# Side-chain changes in a nanobody designed against LsrG

The target was the autoinducer 2-degrading protein LsrG from Alphaproteobacteria. Its site spanned helices, strands and a connecting loop, with aromatic and aliphatic side chains among polar ones.

Target sequence: MFVVTVEVVLKEDVIEELRSAFLAMDKASAEEAGCIKYVSSADVHDPRIIRIYEEWESMDALTLHFKTPHMTEFQKVFASVEASSMQAKVYEISRELPFPN

Starting nanobody (VHH) sequence: QVQLVESGGGLVQAGGSLTLSCVASGRTISNFTMGWFRQAPGKEREFVAAISGNDGSTNYADSVKGRFTISRDDAKNTVYLQMNSLKPEETAVYYCAAVLFYPLGTEDEYYLYWGQGTQVTVSS

Co-folded model of the target and the binder:
């Protein structure tokens, strides 16, 4: 299992202009084969900060995600928006531990 | 909208060097993964090198490792490919490409923005 974390810091608070694009992207991505979870969130303290949390069954599934039409459309939306930073990381999960009692 | 324009191609003797440039406009490239691809006559377009906008990490095709260097100057909105010890087999049109959210990717299908290409000819 693989976890992907994305953090985008927008130069301006334009989240309302982007809301429909995030909703479409999250819905379409969650329906992909091998996608376990795909959720976009705005930071509660700074609305310019957006975080995307993803869980994938395999790197092959994540690779195919980049070939999807919804990824292409999403990238076009972000090409028109200025961000001060974008960071993405992939983690391979060795095991899931029980929540402490 | 991102526009990419390559330059620096030309004729060079085998063993020689060239520096290719790719100037971006319409948007800064600071968050983009930038890649170089090439296409020889009658062949499929192939990956050459990529540099991440995330951390500046690089990836190279095995055939060019140690001879080619990709770099970026975000202040000039420009990506470079330094090509040393060139071989006749490296005669091709070289393309600059850009993508978001695809670090160090080798697949041309994932790159969204492309330049028109610059011809490199390596004579024997």
């Amino acid at each position: 299992m693989f976890v992907v974390t994305v953090e985008v810091v927008l130069k301006e608070d334009v989240i309302e202009e982007l809301r429909s694009a995030f909703l479409a992207m999250d819905k379409a991505s969650a329906e992909e084969a091998g996608c376990i979870k795909y959720v976009s969130s705005a930071d509660v303290h700074d609305p310019r900060i957006i975080r995307i949390y993803e869980e994938w069954e395999s790197m092959d599934a994540l690779t195919l995600h980049f070939k999807t039409p919804h990824m292409t459309e999403f990238q076009k939306v972000f090409a028109s928006v200025e961000a001060s930073s974008m960071q993405a990381k992939v983690y391979e999960i060795s095991r899931e531990l029980p929540f402490p009692n | 909208q991102v526009q990419l324009v390559e330059s620096g191609g030309g004729l060079v003797q085998a063993g020689g060097s060239l520096t290719l440039s790719c100037v971006a406009s319409g948007r800064t490239i600071s968050n983009f993964t930038m890649g170089w691809f090439r296409q020889a006559p009658g062949k499929e377009r192939e990956f050459v090198a990529a540099i991440s906008g995330n951390d500046g990490s690089t990836n190279y095709a095995d055939s060019v490792k140690g001879r080619f260097t990709i770099s970026r100057d975000d202040a000039k909105n420009t990506v470079y490919l330094q090509m040393n010890s060139l071989k006749p087999e490296e005669t091709a049109v070289y393309y600059c490409a850009a993508v978001l959210f695809y670090p160090l990717g080798t697949e041309d299908e994932y790159y969204l923005y492309w330049g028109q290409g610059t011809q490199v000819t390596v004579s024997s």

Every structure and effect reported here came from computational prediction rather than measurement. Numbering is sequential along each chain and follows no antibody scheme. Target residues are identified as such; all others belong to the binder, whose binding loops are CDR1, CDR2 and CDR3.

## Leu100Phe, Phe101Tyr, Tyr113Met

This CDR3 mutant changed leucine 100 to phenylalanine, phenylalanine 101 to tyrosine and tyrosine 113 to methionine. The first two had packed against target Phe78 and Met86, and Tyr113 against target Ala79. With these changes, predicted binding came out weaker than for the starting design. No reliable pose emerged; the hydrophobic patch may have resisted added bulk or a hydroxyl.

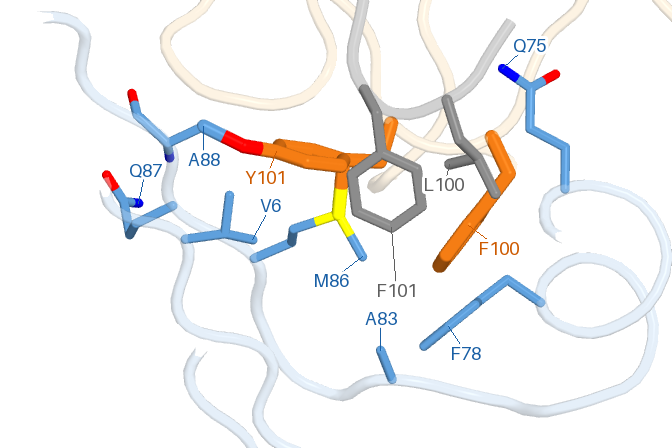
Leu100Phe and Phe101Tyr near target Phe78 and Met86, with old side chains gray, new ones orange and target residues blue. The close-ups each come from a single predicted structure, whose polar contacts are dashed; a bond that most other predictions lack is treated as absent in the text.

## Tyr110Trp, Leu112Ile, Tyr113Asp

Changing tyrosine 110 to tryptophan, leucine 112 to isoleucine and tyrosine 113 to aspartate altered CDR3 residues lying against target Lys67, Gln75, Lys76 and Ala79. Modelled binding to the target was impaired. The binder could not be placed confidently, leaving the cause unresolved.

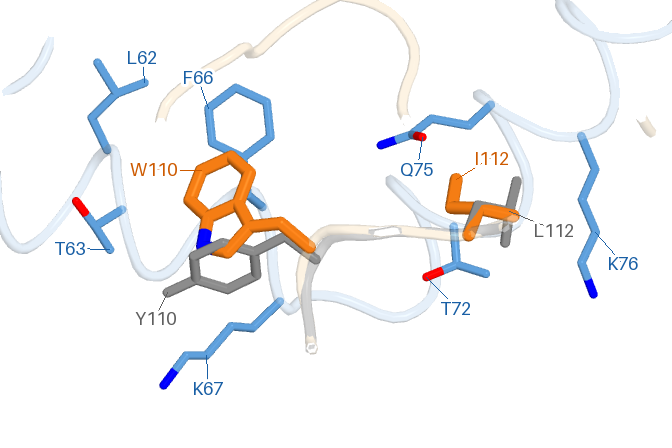
Tyr110Trp and Leu112Ile, overlaid on the earlier pose, near target Lys67, Gln75 and Lys76.

## Leu100Glu, Phe101Arg

Leucine 100 to glutamate and phenylalanine 101 to arginine replaced side chains facing target Phe78 and Met86. Relative to the running best, predicted binding deteriorated sharply. There was no dependable pose, plausibly because burying charges against a nonpolar surface is costly.

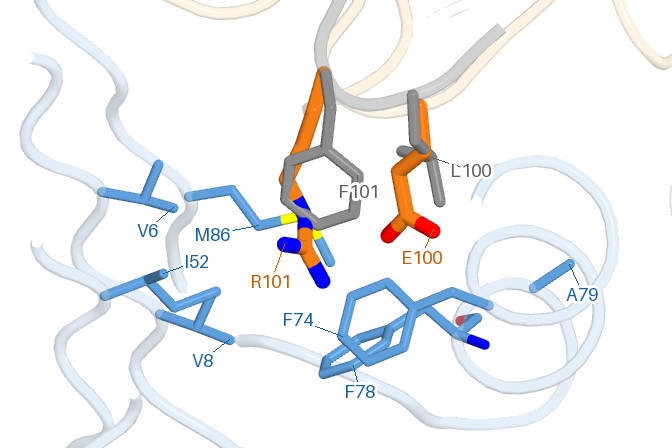
Leu100Glu and Phe101Arg, overlaid on the earlier pose, near target Phe74, Phe78 and Met86.

## Tyr102Trp

Tyrosine 102 to tryptophan enlarged a CDR3 ring resting on target Phe66. In the predictions, the change appeared neutral and was not kept. Trp102 still met that ring, suggesting that extra aromatic surface added little.

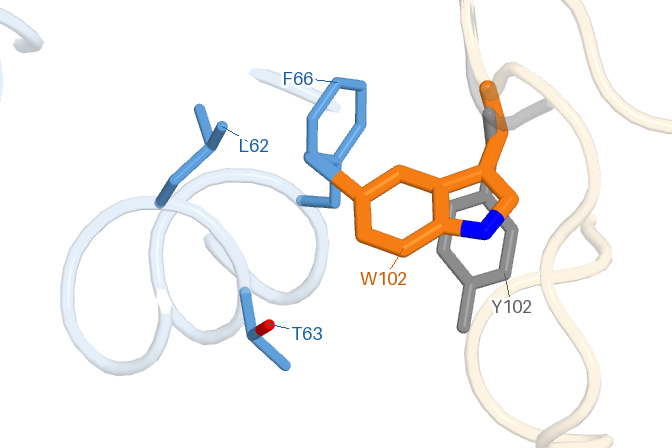
Tyr102Trp near target Leu62, Thr63 and Phe66.

## Tyr110Leu, Leu112Glu

Tyrosine 110 to leucine replaced a ring against target Lys67, and leucine 112 to glutamate a side chain against target Gln75 and Lys76. The computed consequence was greatly weakened binding. Lost packing along the helices may have contributed, but no trustworthy pose was available to show it.

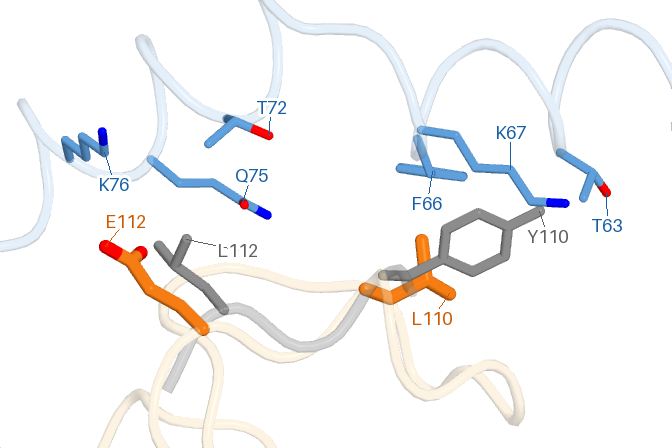
Tyr110Leu and Leu112Glu near target Lys67, Gln75 and Lys76.

## Asn31Thr, Leu100Ile, Tyr102Asn

Asparagine 31 to threonine in CDR1 accompanied leucine 100 to isoleucine and tyrosine 102 to asparagine. The original side chains had touched target Met86, Phe78 and Phe66. These changes probably left predicted binding just as tight, and were set aside. Thr31 additionally reached target Ala83 and Ser85, while Asn102 still met target Phe66. Gains and losses may have cancelled.

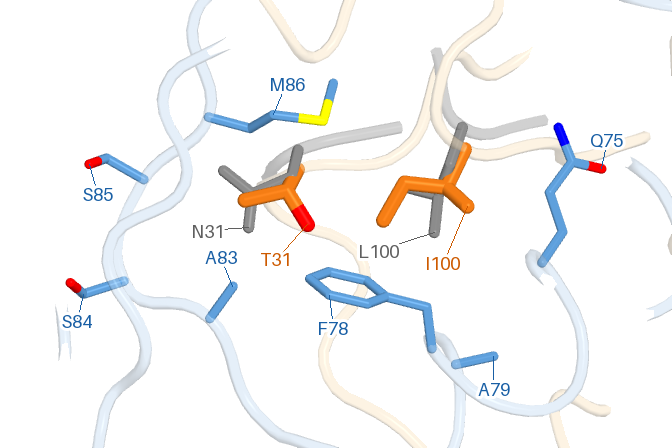
Leu100Ile and Asn31Thr near target Phe78, Ala83 and Met86.

## Arg27Lys, Tyr110Glu

Arginine 27 to lysine was paired with tyrosine 110 to glutamate. Arg27, in CDR1, had hydrogen-bonded to the target backbone at Phe78, Ala79 and Val81; Tyr110 had touched target Lys67. With this pair, computed binding came out weaker than for the running best. The pose was uncertain, though lysine may have been unable to reproduce arginine's spread of hydrogen bonds.

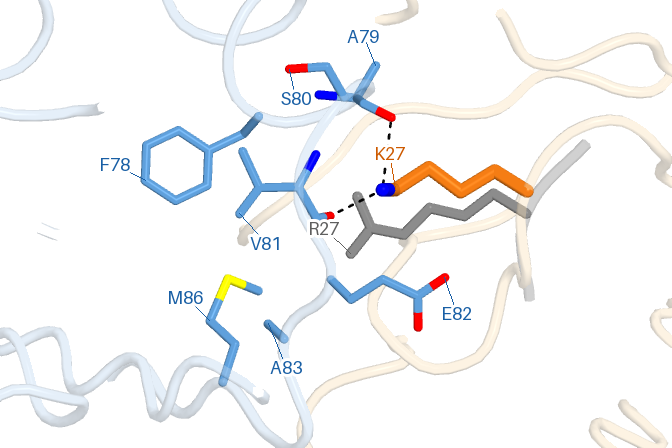
Arg27Lys near target Phe78, Ala79 and Val81.

## Asn31Leu

Asparagine 31 to leucine replaced a polar CDR1 residue against target Met86. Predicted binding under this change was improved, and the mutant became the running best. Leu31 contacted target Ala83, Ser85 and Met86. Threonine had reached the same residues in a mutant with no net gain, so leucine's larger nonpolar surface may have mattered.

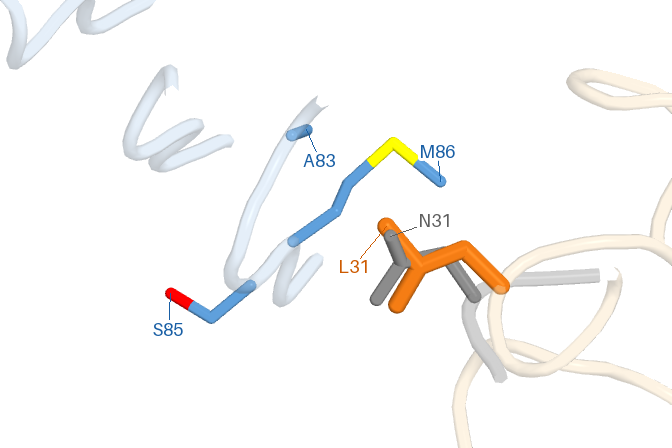
Asn31Leu near target Ala83, Ser85 and Met86.

## Phe101Arg

Phenylalanine 101 to arginine replaced a ring now nestled among target Met71, Phe74, Gln75, Phe78 and Met86. Relative to the running best, modelled binding deteriorated severely, and no credible pose remained. As a lone change, it suggested that this largely hydrophobic pocket could not compensate a charged group for losing its surrounding water.

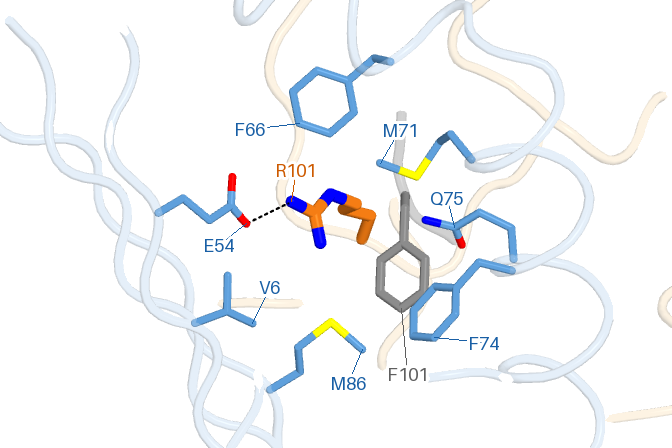
Phe101Arg near target Met71, Phe74 and Met86.

## Ser30Ile, Pro103Tyr

Serine 30 to isoleucine altered a CDR1 residue without a stable contact, and proline 103 to tyrosine a CDR3 residue against target Phe66. The pair appeared to boost predicted binding and was carried forward. Ile30 met target Ala83, and Tyr103 retained proline's partner. The pose shifted, bringing Leu31 against target Val8 and Phe78, while Arg27 lost its bonds to the target backbone at Phe78 and Val81. Added hydrophobic packing probably outweighed that loss, though neither change was isolated.

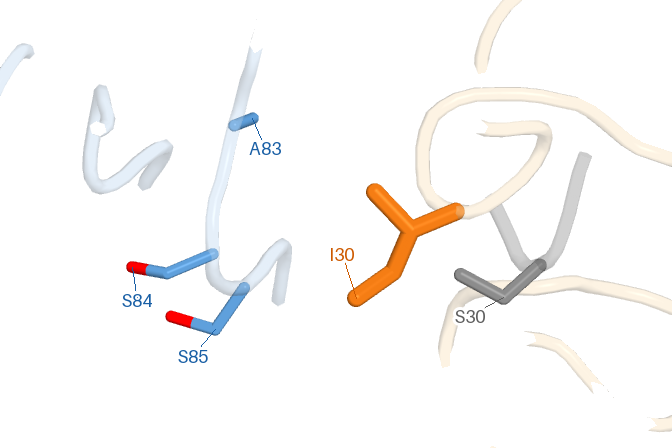
Ser30Ile near target Ala83, Ser84 and Ser85.

## Gly53Ser, Leu100Gly, Tyr113Met

This mutant combined glycine 53 to serine, leucine 100 to glycine and tyrosine 113 to methionine. Gly53, in CDR2, had lacked a steady partner; Leu100 had touched target Phe74, Gln75 and Phe78, and Tyr113 target Ala79. The predicted consequence was weakened binding. Ser53 only grazed target Met86, Gly100 kept just its backbone bond to target Gln75, and Met113 disengaged. Reduced packing and glycine's flexibility were plausible causes.

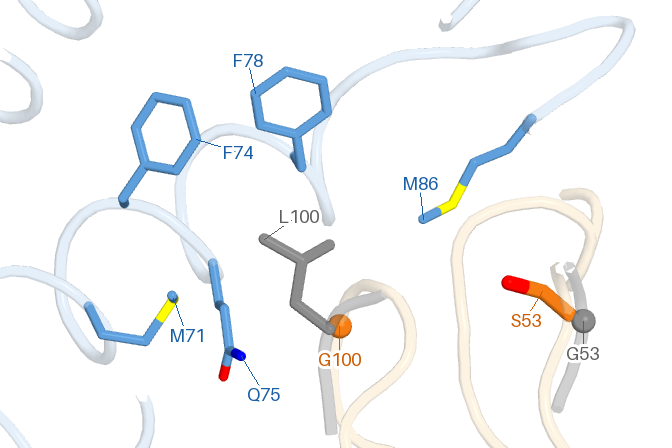
Leu100Gly and Gly53Ser near target Gln75, Phe78 and Met86.

## Thr28Ser, Tyr110Asp

Threonine 28 to serine trimmed a CDR1 residue against target Glu82, and tyrosine 110 to aspartate removed a ring against target Thr63, Phe66 and Lys67. The binder was expected to hold about as tightly, and the running best stood. The Ser28 backbone hydrogen-bonded to target Glu82, while Asp110 formed a salt bridge with target Lys67, perhaps offsetting the lost packing.

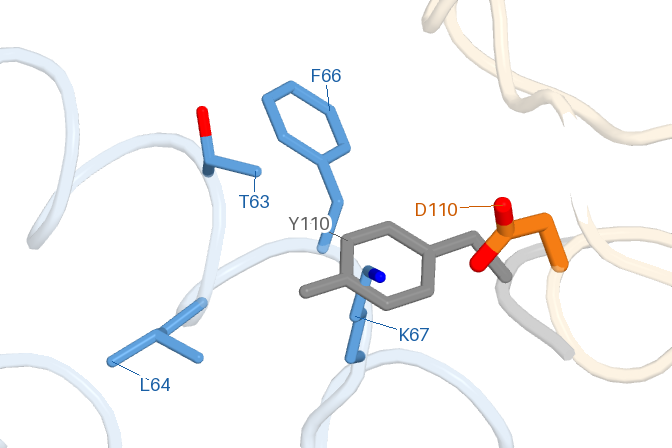
Tyr110Asp near target Thr63, Phe66 and Lys67.

## Gly26Ile, Thr28Ser, Leu100Ala

Glycine 26 to isoleucine and threonine 28 to serine, both beside target Glu82, accompanied leucine 100 to alanine, which shortened a side chain against target Phe74, Gln75 and Phe78. With these changes, predicted binding came out stronger, giving a new running best. Ile26 rested on target Ala79, Ser28 hydrogen-bonded to the backbone of target Ala83, and Ala100 kept its backbone bond to target Gln75. Phe32 now reached target Phe78, and Arg27 bonded backbone to backbone with target Ala79. Together, the changes may have let CDR1 settle more snugly.

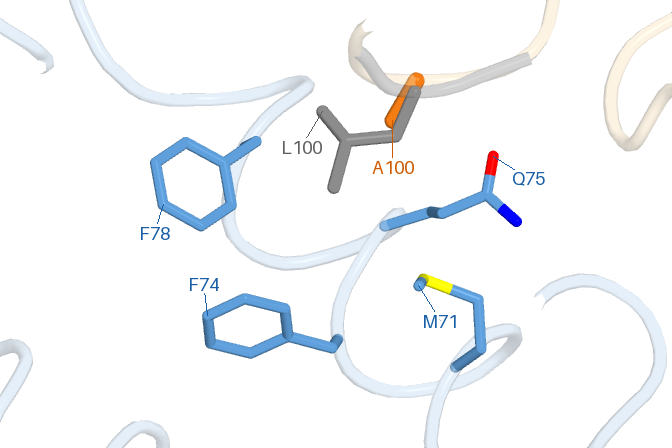
Leu100Ala near target Phe74, Gln75 and Phe78.

## Val99Leu, Glu107Asp, Tyr110Asp

Valine 99 to leucine and glutamate 107 to aspartate altered marginal CDR3 contacts, while tyrosine 110 to aspartate removed the ring against target Thr63, Phe66 and Lys67. Modelled binding was preserved, and the changes were not adopted. Both aspartates formed salt bridges with target Lys67 as Glu109 lost its own, suggesting that the lysine merely exchanged partners.

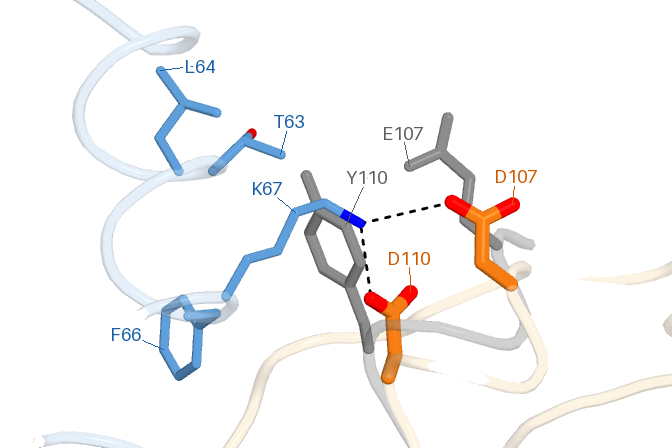
Tyr110Asp and Glu107Asp near target Thr63, Phe66 and Lys67.

## Tyr103Trp, Leu112Tyr

Tyrosine 103 to tryptophan and leucine 112 to tyrosine enlarged residues touching target Phe66 and Gln75, respectively. Relative to the running best, predicted binding persisted essentially unchanged, and neither was kept. Trp103 added target Thr63, and Tyr112 hydrogen-bonded to target Thr72 and the target backbone at Phe66. These richer contacts did not explain the flat result.

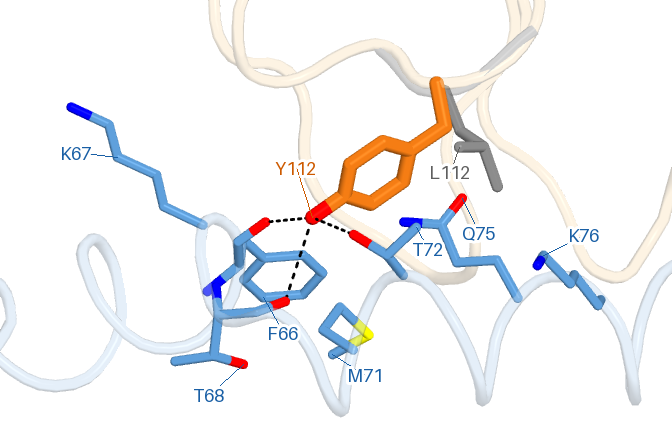
Leu112Tyr near target Phe66, Thr72 and Gln75.

## Ile30Leu, Tyr103Ile

Isoleucine 30 to leucine and tyrosine 103 to isoleucine altered the contacts with target Ala83 and Phe66, respectively. The pair appeared to compromise computed binding. Leu30 moved to target Ser84 and Ser85, and Arg27 and Ser28 lost hydrogen bonds to the target backbone. Ile103 still met target Phe66, but Phe101 no longer did. Either loop may have been unsettled.

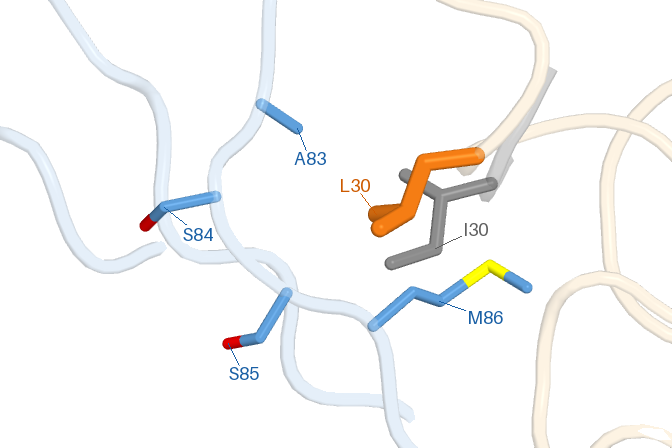
Ile30Leu near target Ala83, Ser84 and Ser85.

## Glu107Asp

Glutamate 107 to aspartate shortened a side chain that had only brushed target Lys67. The predicted consequence was preserved binding, and the running best stood. Asp107 formed a salt bridge with that lysine, probably worth little because water competes for such charges.

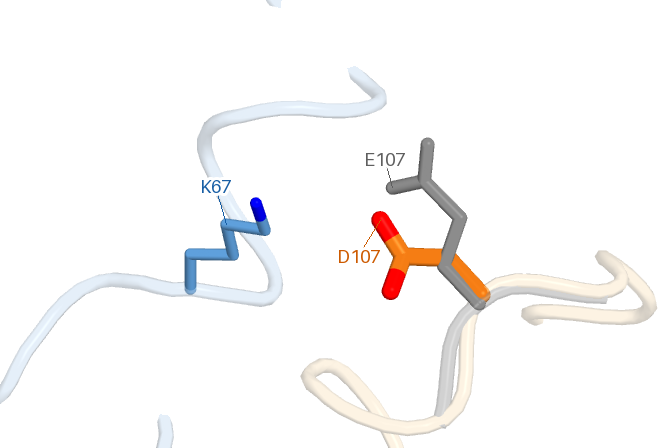
Glu107Asp near target Lys67.

## Asn54Tyr, Tyr102Leu, Glu107Asp

Asparagine 54 to tyrosine and tyrosine 102 to leucine joined glutamate 107 to aspartate. Asn54, in CDR2, had hydrogen-bonded to the backbone of target Ala88, and Tyr102 had touched target Val4, Phe66 and Ala88. The changes left the binder predicted to hold far less tightly. Tyr54 lacked the hydrogen bond, and Leu102 no longer reached target Val4. Since Asp107 alone had been neutral, the other changes were the likelier causes.

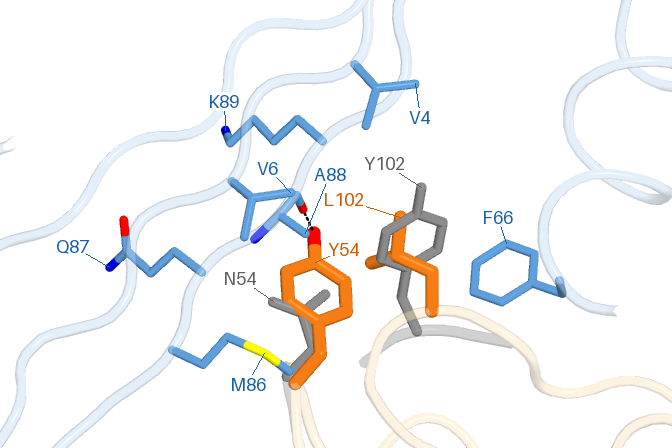
Tyr102Leu and Asn54Tyr near target Val4, Phe66 and Ala88.

## Asn54Thr, Tyr103Met

Asparagine 54 to threonine replaced the residue bonded to target Ala88, and tyrosine 103 to methionine the ring against target Phe66. With these changes, modelled binding came out weaker than for the running best. Thr54 lost the hydrogen bond, Met103 made no lasting contact, and Tyr102 left target Val4 and Ala88. The original pair may have helped to position Tyr102.

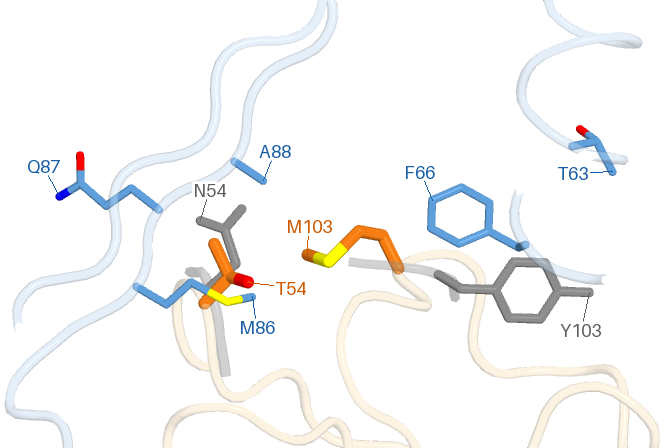
Asn54Thr and Tyr103Met near target Phe66 and Ala88.

## Gly26Ile, Thr28Ser, Ser30Ile, Asn31Leu, Leu100Ala and Pro103Tyr together

The best design overall carried these six changes. Its predicted binding was far better than that of the starting design, although the interface was modelled with only moderate confidence.

Final sequence: QVQLVESGGGLVQAGGSLTLSCVASIRSIILFTMGWFRQAPGKEREFVAAISGNDGSTNYADSVKGRFTISRDDAKNTVYLQMNSLKPEETAVYYCAAVAFYYLGTEDEYYLYWGQGTQVTVSS

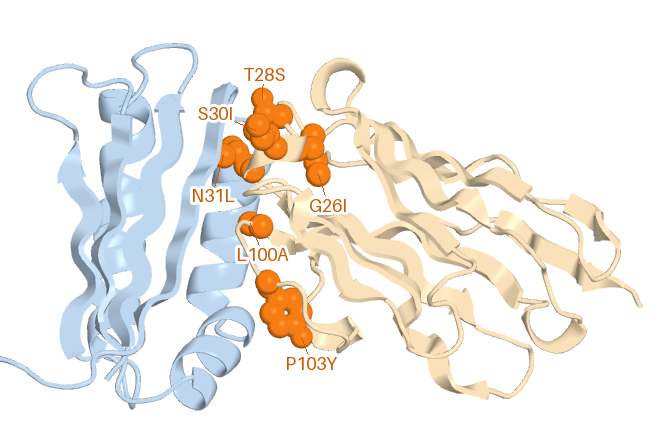
The final complex, with the target pale blue, the binder pale orange and changed side chains as orange spheres.

The predictions favored a hydrophobic center, with Phe101 among target Phe66, Met71, Phe74 and Phe78, and Tyr102 and Tyr103 against target Phe66. Leu31, the only change shown to help alone, extended that packing to target Val8, Ala83 and Met86. Ile26, Ser28, Ile30 and a small Ala100 were favored in combinations. Around this center, the preferred design hydrogen-bonded to the target backbone through Arg27, Ser28 and Asn54.

The predictions disfavored arginine at 101 and, in combined changes, glutamate, phenylalanine or glycine at 100 and replacement of Asn54 or Tyr113. Position 110 tolerated aspartate as well as tyrosine, but neither extra salt bridges to target Lys67 nor larger rings at 102 and 103 improved predicted binding.